# Substitutions in a minibinder against a Pseudomonas DUF1353 protein

The target was a DUF1353 domain-containing protein from Pseudomonas.

Target sequence: MPKPGFSAQPILRPFRSAQSCELWTLMNTVYYVSQAGRTYEAPRGMLTDLASIPTLATGLFRGVDHRAPGVIHDARYLLSPVTGEKRADLDSLFAEMCLLQGASPLQGSALHTGLELGGWHAWDDCQAAGVTWGDFDVSVLTDEEIADYRVRFKIADLRPSLRA

Starting binder sequence: MEEKEIEEVMREHRKDLEKYREKLFREFLERFEKVEEKYGLDNVPEEEFKEMLKFAREITEEFSEYMAKKNKEKRKRILEILRR

Computed backbone of the complex, before any changes:
Amino acid sequence: MPKPGFSAQPILRPFRSAQSCELWTLMNTVYYVSQAGRTYEAPRGMLTDLASIPTLATGLFRGVDHRAPGVIHDARYLLSPVTGEKRADLDSLFAEMCLLQGASPLQGSALHTGLELGGWHAWDDCQAAGVTWGDFDVSVLTDEEIADYRVRFKIADLRPSLRA
Amino acid sequence: MEEKEIEEVMREHRKDLEKYREKLFREFLERFEKVEEKYGLDNVPEEEFKEMLKFAREITEEFSEYMAKKNKEKRKRILEILRR
Repeated sequence: MPKPGFSAQPILRPFRSAQSCELWTLMNTVYYVSQAGRTYEAPRGMLTDLASIPTLATGLFRGVDHRAPGVIHDARYLLSPVTGEKRADLDSLFAEMCLLQGASPLQGSALHTGLELGGWHAWDDCQAAGVTWGDFDVSVLTDEEIADYRVRFKIADLRPSLRA
Repeated sequence: MEEKEIEEVMREHRKDLEKYREKLFREFLERFEKVEEKYGLDNVPEEEFKEMLKFAREITEEFSEYMAKKNKEKRKRILEILRR
């Protein structure tokens, strides 16, 4: 049985969007292997706001590195229209990932509760938008950044897998 | 226009849900903090942890019911605007 864990730490670049001031571009593909043995990919080039549980829960993250869990959770919300994954399962996955990253069982339950209460807006937006190239606000990228993405990400490989 | 009226209905709806969510989550956090003060994060007795999970479930169910009610109210208001 493979051990649960992350393939790498996420590399995030600040990305200012017309719809939001606080976006990040994921610069590397990250995988999480769950306790159940399933693999969850967060693809390079996705947009994330990492704001699923904001400032009310700041104390709850004491001793917890929630960045990688946040990236995986946001990616699976975005991909859920194509994968068929359910919000409840993904919110439980977030708690599992946080336990691996230093959360106590009590913290895990609190973070899970925060997501169940606060994730409705992000979930609804992801269901409405679907997974498309339009999920990237290309207009806020420089021409050089866009060209770099096309060279490094091999757009065809990334785009077809997100739309499947 | 209709478009601005619908946007205002959506804005009010979002604010109302966020306010209620914050109220419920704050109630949960108050109980969480009391348990943490008494036992610490790592030594919570099984019965106390089960009671926390039960409370968490009650809170999330209450919000789900509130949201369903408010979604229905929002839909009615939007349909009324569109029918004018």

All structures and binding effects here were computed, and only experiments could confirm them.

Trial 1. L41G removed the side chain of a binder loop leucine that rested against target Gln107. The variant was a poorer predicted binder than the starting design, which remained the baseline. Gly41 only grazed target Ser104, Pro105 and Leu106, suggesting that the leucine had supplied useful nonpolar bulk.

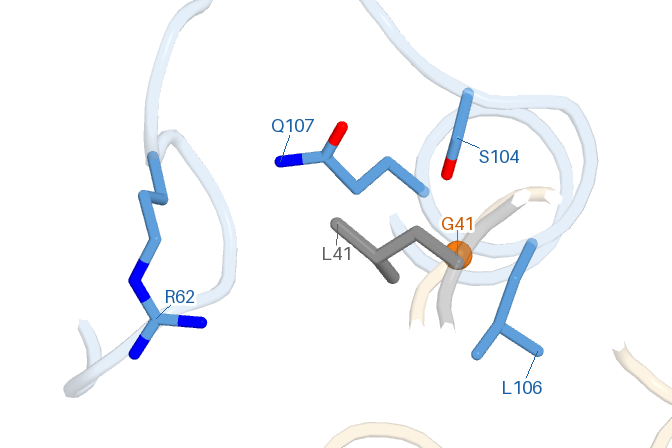
L41G near target Arg62, Ser104, Leu106 and Gln107, with the old side chain gray, the new residue orange and target residues blue. The close-ups each come from a single predicted structure, whose polar contacts are dashed; the text follows the consensus of the predictions, so the two can differ.

Trial 2. F25L replaced a ring on the binder's first helix that touched target Leu56, Thr113, Gly114 and Leu117. The substitution was predicted to be harmful. Leu25 kept target Leu117 and reached Pro54 but left the others, perhaps because a leucine covered less surface than a broad ring.

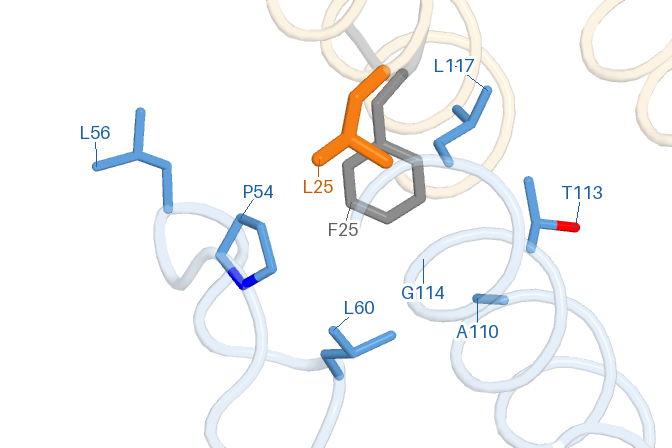
F25L among target Pro54, Leu56, Thr113, Gly114 and Leu117.

Trial 3. L41H exchanged the loop leucine beside target Gln107 for histidine. This design was predicted to bind more weakly. His41 retained target Gln107 and added Ser104, so the cost may have come from its polarity or shape.

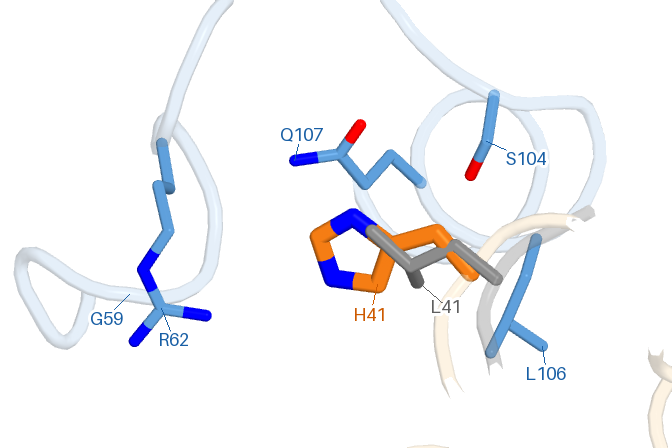
L41H beside target Ser104, Leu106 and Gln107.

Trial 4. E36D shortened a first-helix glutamate that formed a salt bridge with target Arg62. The result was a far better predicted binder and became the baseline. Asp36 kept the bridge, while binder Phe28 gained target Gly114 and Leu117, binder Leu29 gained target Phe61, and some other contacts lapsed. Holding the same charge one carbon closer to the backbone may have let the helix settle more favorably.

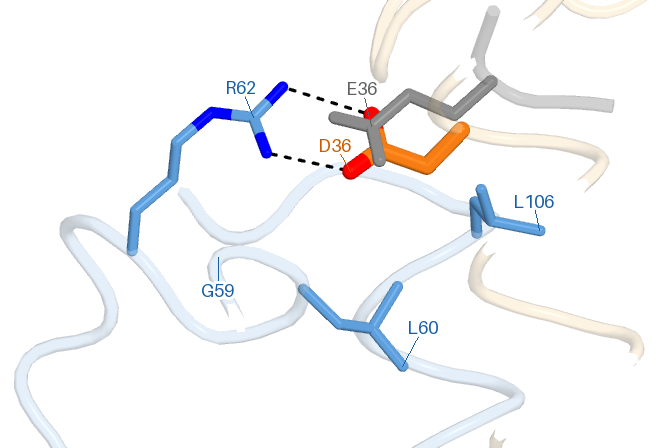
E36D with target Gly59, Leu60, Arg62 and Leu106.

Trial 5. E18M put methionine in place of a first-helix glutamate that brushed target Trp120. By the model, this variant was less likely to bind. Met18 lay against the tryptophan, but binder Phe28 lost target Gly114 and Leu117, so losses farther along the helix may have outweighed the local gain.

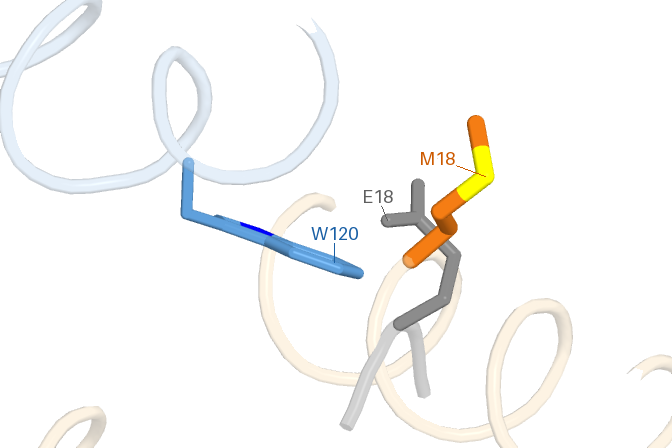
E18M next to target Trp120.

Trial 6. L17K, E18D, E33K and L41I came together. Binder Leu17 had leaned on target Trp120, which binder Glu18 skimmed; binder Glu33 had hydrogen-bonded to target Thr58, and binder Leu41 had touched target Arg62 and Gln107. The combination was expected to hurt greatly. The binder could not be placed reliably, leaving no contacts to interpret and no single substitution to blame.

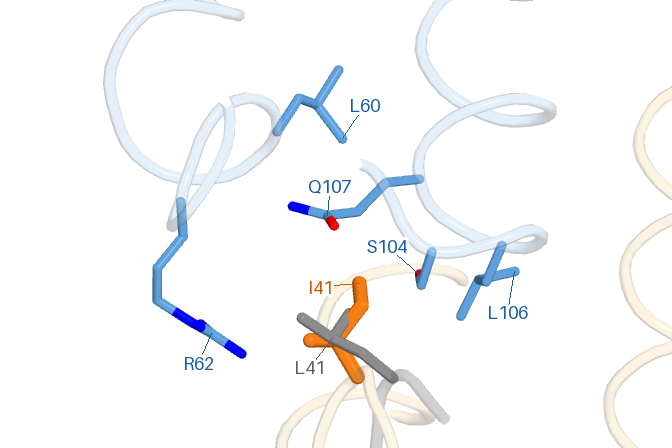
L41I with target Leu60, Arg62, Ser104, Leu106 and Gln107.

Trial 7. A56N introduced an amide on the binder's second helix, where alanine met target Thr113. Predicted binding was weaker. Asn56 still touched the threonine but made no hydrogen bond to the target. An amide that gives up water without finding a partner pays a penalty, which may have applied here.

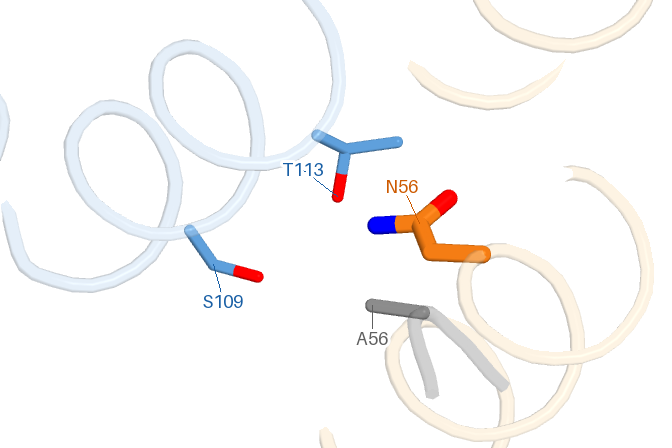
A56N facing target Ser109 and Thr113.

Trial 8. A56V changed the same alanine, against target Thr113, to valine. This was predicted to be very harmful. No dependable arrangement of the complex emerged, so the cause was uncertain. Valine branches close to the backbone and may have crowded the site or destabilized the helix.

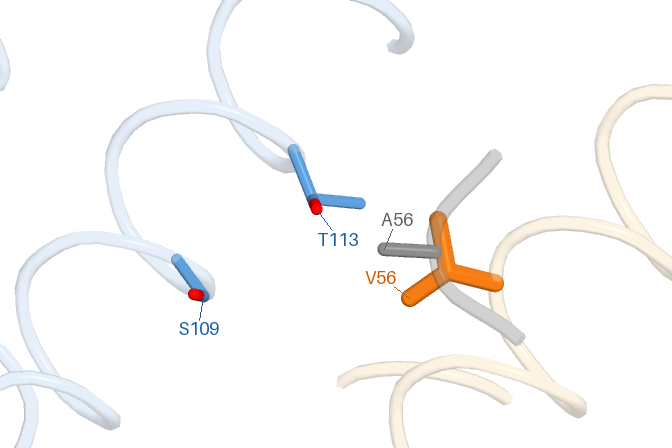
A56V with target Ser109 and Thr113.

Trial 9. R21S, F25Y, D36Y and L53F were combined. Binder Arg21 had touched target Leu117, binder Phe25 had met target Pro54 and Leu117, binder Asp36 had paired with target Arg62, and binder Leu53 had grazed target Ser109. The set gave a poorer predicted binder. Ser21 kept its contact, Tyr25 spread over target Leu56, Thr113, Gly114 and Leu117 and hydrogen-bonded to the Ala110 backbone, and Phe53 settled on target Ser109. Tyr36 traded the salt bridge for contact with target Leu60, a plausible cost that this trial did not isolate.

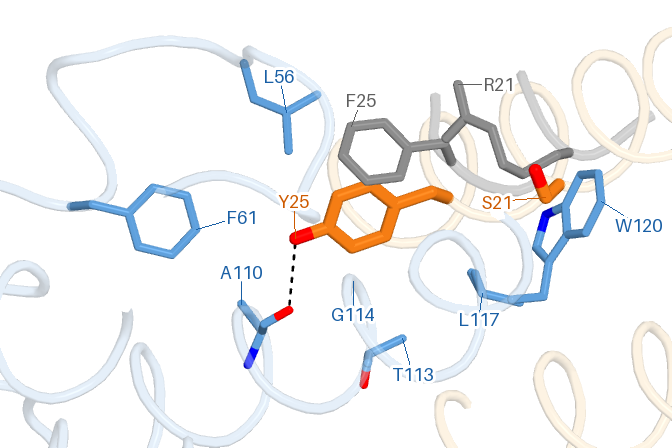
F25Y and R21S among target Leu56, Ala110, Thr113, Gly114 and Leu117.

Trial 10. L41Q placed glutamine in the loop, where leucine touched target Arg62 and Gln107. The design was predicted to bind much more weakly. Gln41 kept target Gln107 and even hydrogen-bonded to Ser104 and the Leu60 backbone, but binder Phe28 lost target Gly114 and Leu117. The new bonds apparently could not replace the packing that leucine supported.

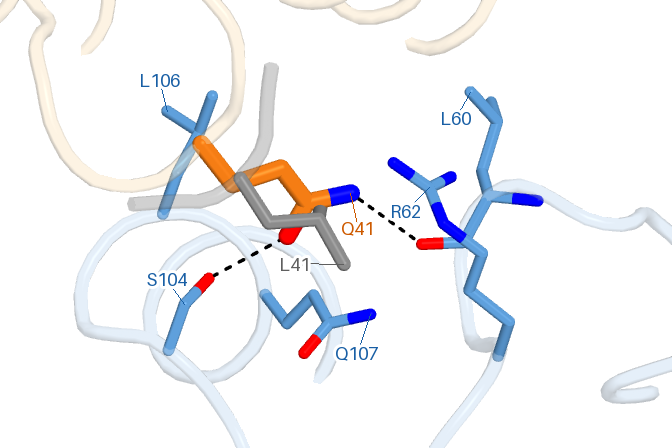
L41Q near target Leu60, Arg62, Ser104 and Gln107.

Trial 11. F49V removed a second-helix ring that lay against target Pro105 and Ser109. The model made this variant far less likely to bind. Val49 managed only a glancing contact with the proline and was probably too short to cover that patch.

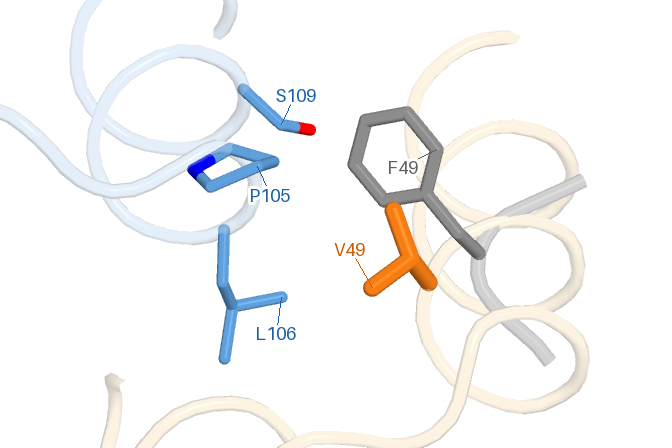
F49V beside target Pro105, Leu106 and Ser109.

Trial 12. E18M, F28L, M52F and A56N altered both helices. Binder Glu18 had brushed target Trp120, and binder Phe28 had covered target Ala110, Thr113, Gly114 and Leu117. Binder Met52 had lacked a lasting contact, while binder Ala56 had met target Thr113. The combination was predicted to bind more tightly and became the baseline, with E36D retained. Met18 engaged target Trp120 and His121, Leu28 kept target Ala110 and Thr113, and Phe52 reached target Leu106, Ser109 and Ala110. Asn56 now hydrogen-bonded to target Ser109 and Thr113. Since E18M and A56N had each been unfavorable alone, their effects may have depended on repacking around them, but no one substitution could be credited.

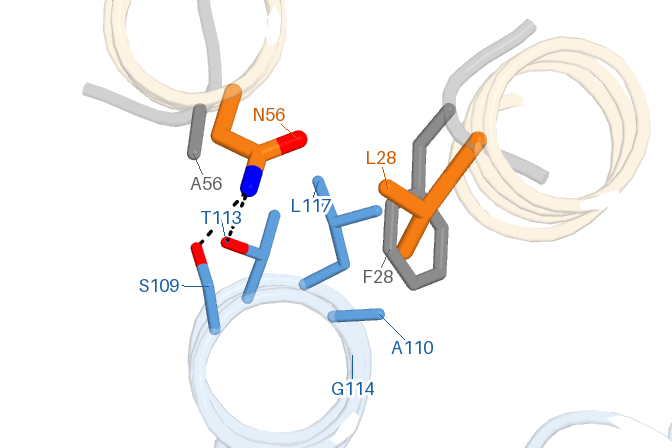
F28L and A56N with target Ser109, Ala110, Thr113, Gly114 and Leu117.

Trial 13. D42H changed a binder loop aspartate that had no persistent partner on the target. It was predicted to be harmless but no real help, and the baseline stayed. His42 touched target Ser104, which also hydrogen-bonded to the backbone of binder Leu41. Binder Phe52 and Asn56 lost their links to target Ser109, perhaps cancelling those gains.

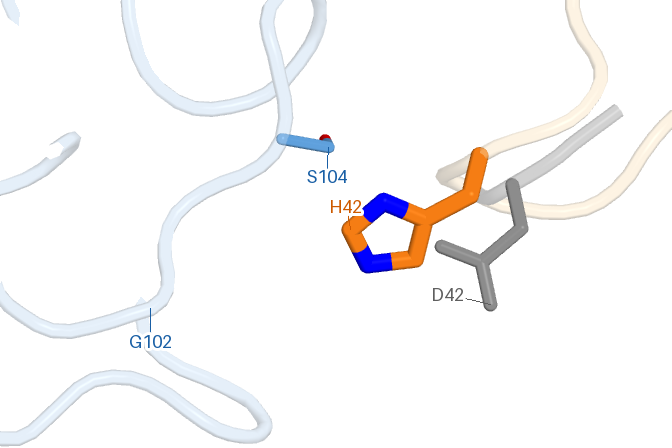
D42H near target Gly102 and Ser104.

Trial 14. T60V replaced a second-helix threonine that both touched and hydrogen-bonded to target Glu116. Predicted binding was essentially unchanged, and the substitution was not kept. The similarly shaped Val60 preserved the contact without the hydrogen bond, suggesting that the bond contributed little.

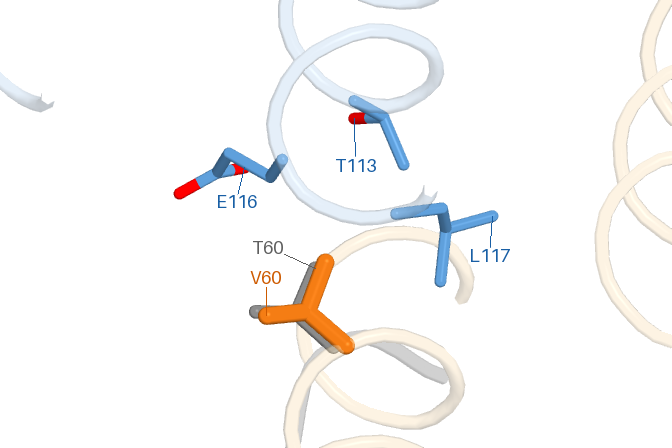
T60V beside target Thr113, Glu116 and Leu117.

Trial 15. L24I, L28K, L29Q and F52L were made together. Binder Leu24 had touched target Leu117, binder Leu28 target Ala110 and Thr113, and binder Leu29 target Leu56, Ala57 and Leu60. Binder Phe52 had covered target Leu106, Ser109 and Ala110. The variant was a far poorer predicted binder. Its position on the target was too uncertain to read contacts from, though lysine and glutamine plausibly suited this largely nonpolar surface badly.

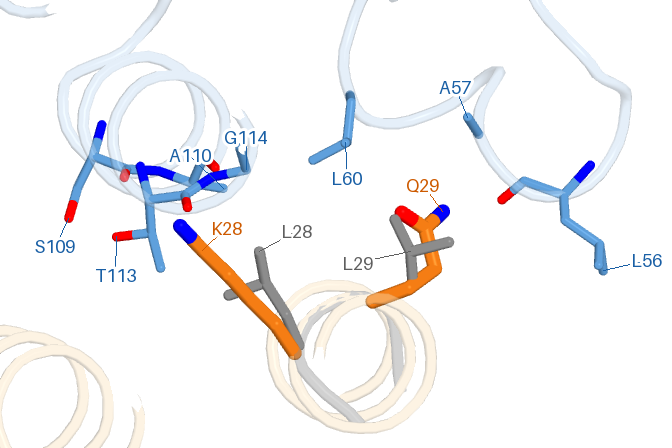
L28K and L29Q, with the variant laid onto the earlier design's pose, near target Leu56, Ala57, Leu60, Ala110 and Thr113.

Trial 16. E33D, L41W, F52V and F63Y spanned both helices and the loop. Binder Glu33 had skimmed target Leu56, and binder Leu41 had met target Gln107. Binder Phe52 had covered target Leu106, Ser109 and Ala110, and binder Phe63 target Leu117 and Trp120. The set was expected to hurt severely. The binder shifted, with Trp41 spreading across target Arg62, Ser104, Leu106 and Gln107. Val52 held only target Leu106, and binder Asp33 and Tyr63 had no stable contact. Extra bulk in the loop or lost packing on the second helix could each have contributed.

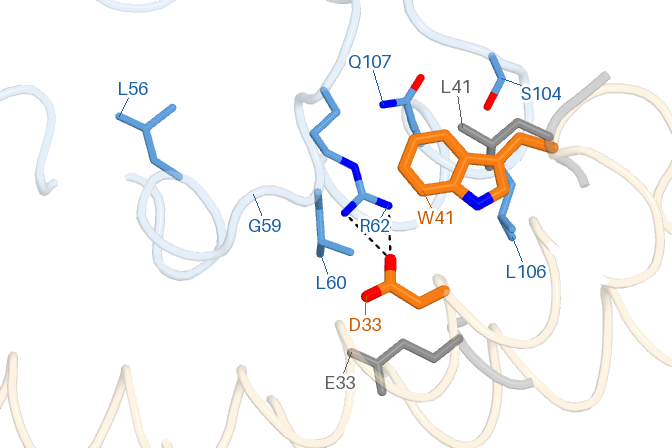
L41W and E33D among target Leu56, Arg62, Ser104, Leu106 and Gln107.

Trial 17. L28K alone replaced the first-helix leucine against target Ala110 and Thr113. The design was predicted to bind far more weakly. Lys28 kept target Thr113 and hydrogen-bonded to the Ala110 backbone, which probably did not repay the cost of confining a charge where phenylalanine and leucine had fitted.

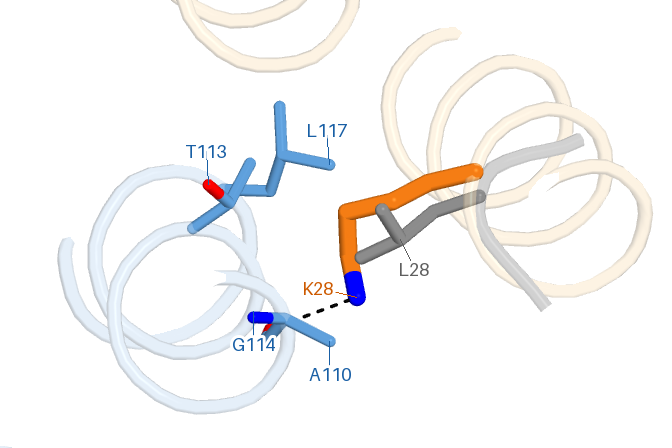
L28K with target Ala110, Thr113, Gly114 and Leu117.

The best design overall came from trial 12 and carried E18M, F28L, E36D, M52F and A56N. It was a far better predicted binder than the starting design, with a confidently modelled interface.

Final binder sequence: MEEKEIEEVMREHRKDLMKYREKLFRELLERFEKVDEKYGLDNVPEEEFKEFLKFNREITEEFSEYMAKKNKEKRKRILEILRR

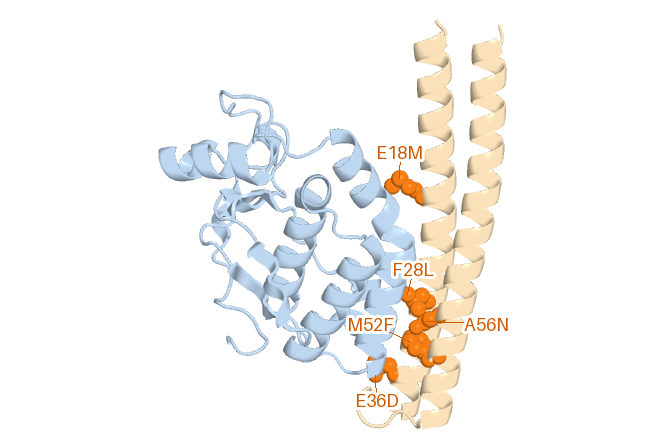
The whole final complex, with the target pale blue, the binder pale orange and side chains that differ from the start as orange spheres.

The predictions favored a mostly nonpolar binder face laid along the target helix from Pro105 to Leu117. Binder Phe25, Leu28, Leu29 and Phe32 covered that helix and the neighboring target patch from Leu56 to Leu60. Binder Phe49 and Phe52 put rings against target Leu106, while binder Leu17, Met18, Phe63 and Met67 surrounded target Trp120. Single substitutions gave the clearest support for large rings at binder positions 25 and 49, leucine at 41 and a nonpolar side chain at 28.

Among polar residues, the predictions favored the shorter acid at binder position 36, although its salt bridge to target Arg62 was not among the final contacts. Asparagine at 56 was kept only in a combination where it hydrogen-bonded to target Ser109 and Thr113, while binder positions 42 and 60 tolerated the changes tried. The predictions argued against shrinking the rings at 25 and 49, placing lysine at 28 or valine at 56, and trading the loop leucine for glycine or a polar side chain, even one that made new hydrogen bonds.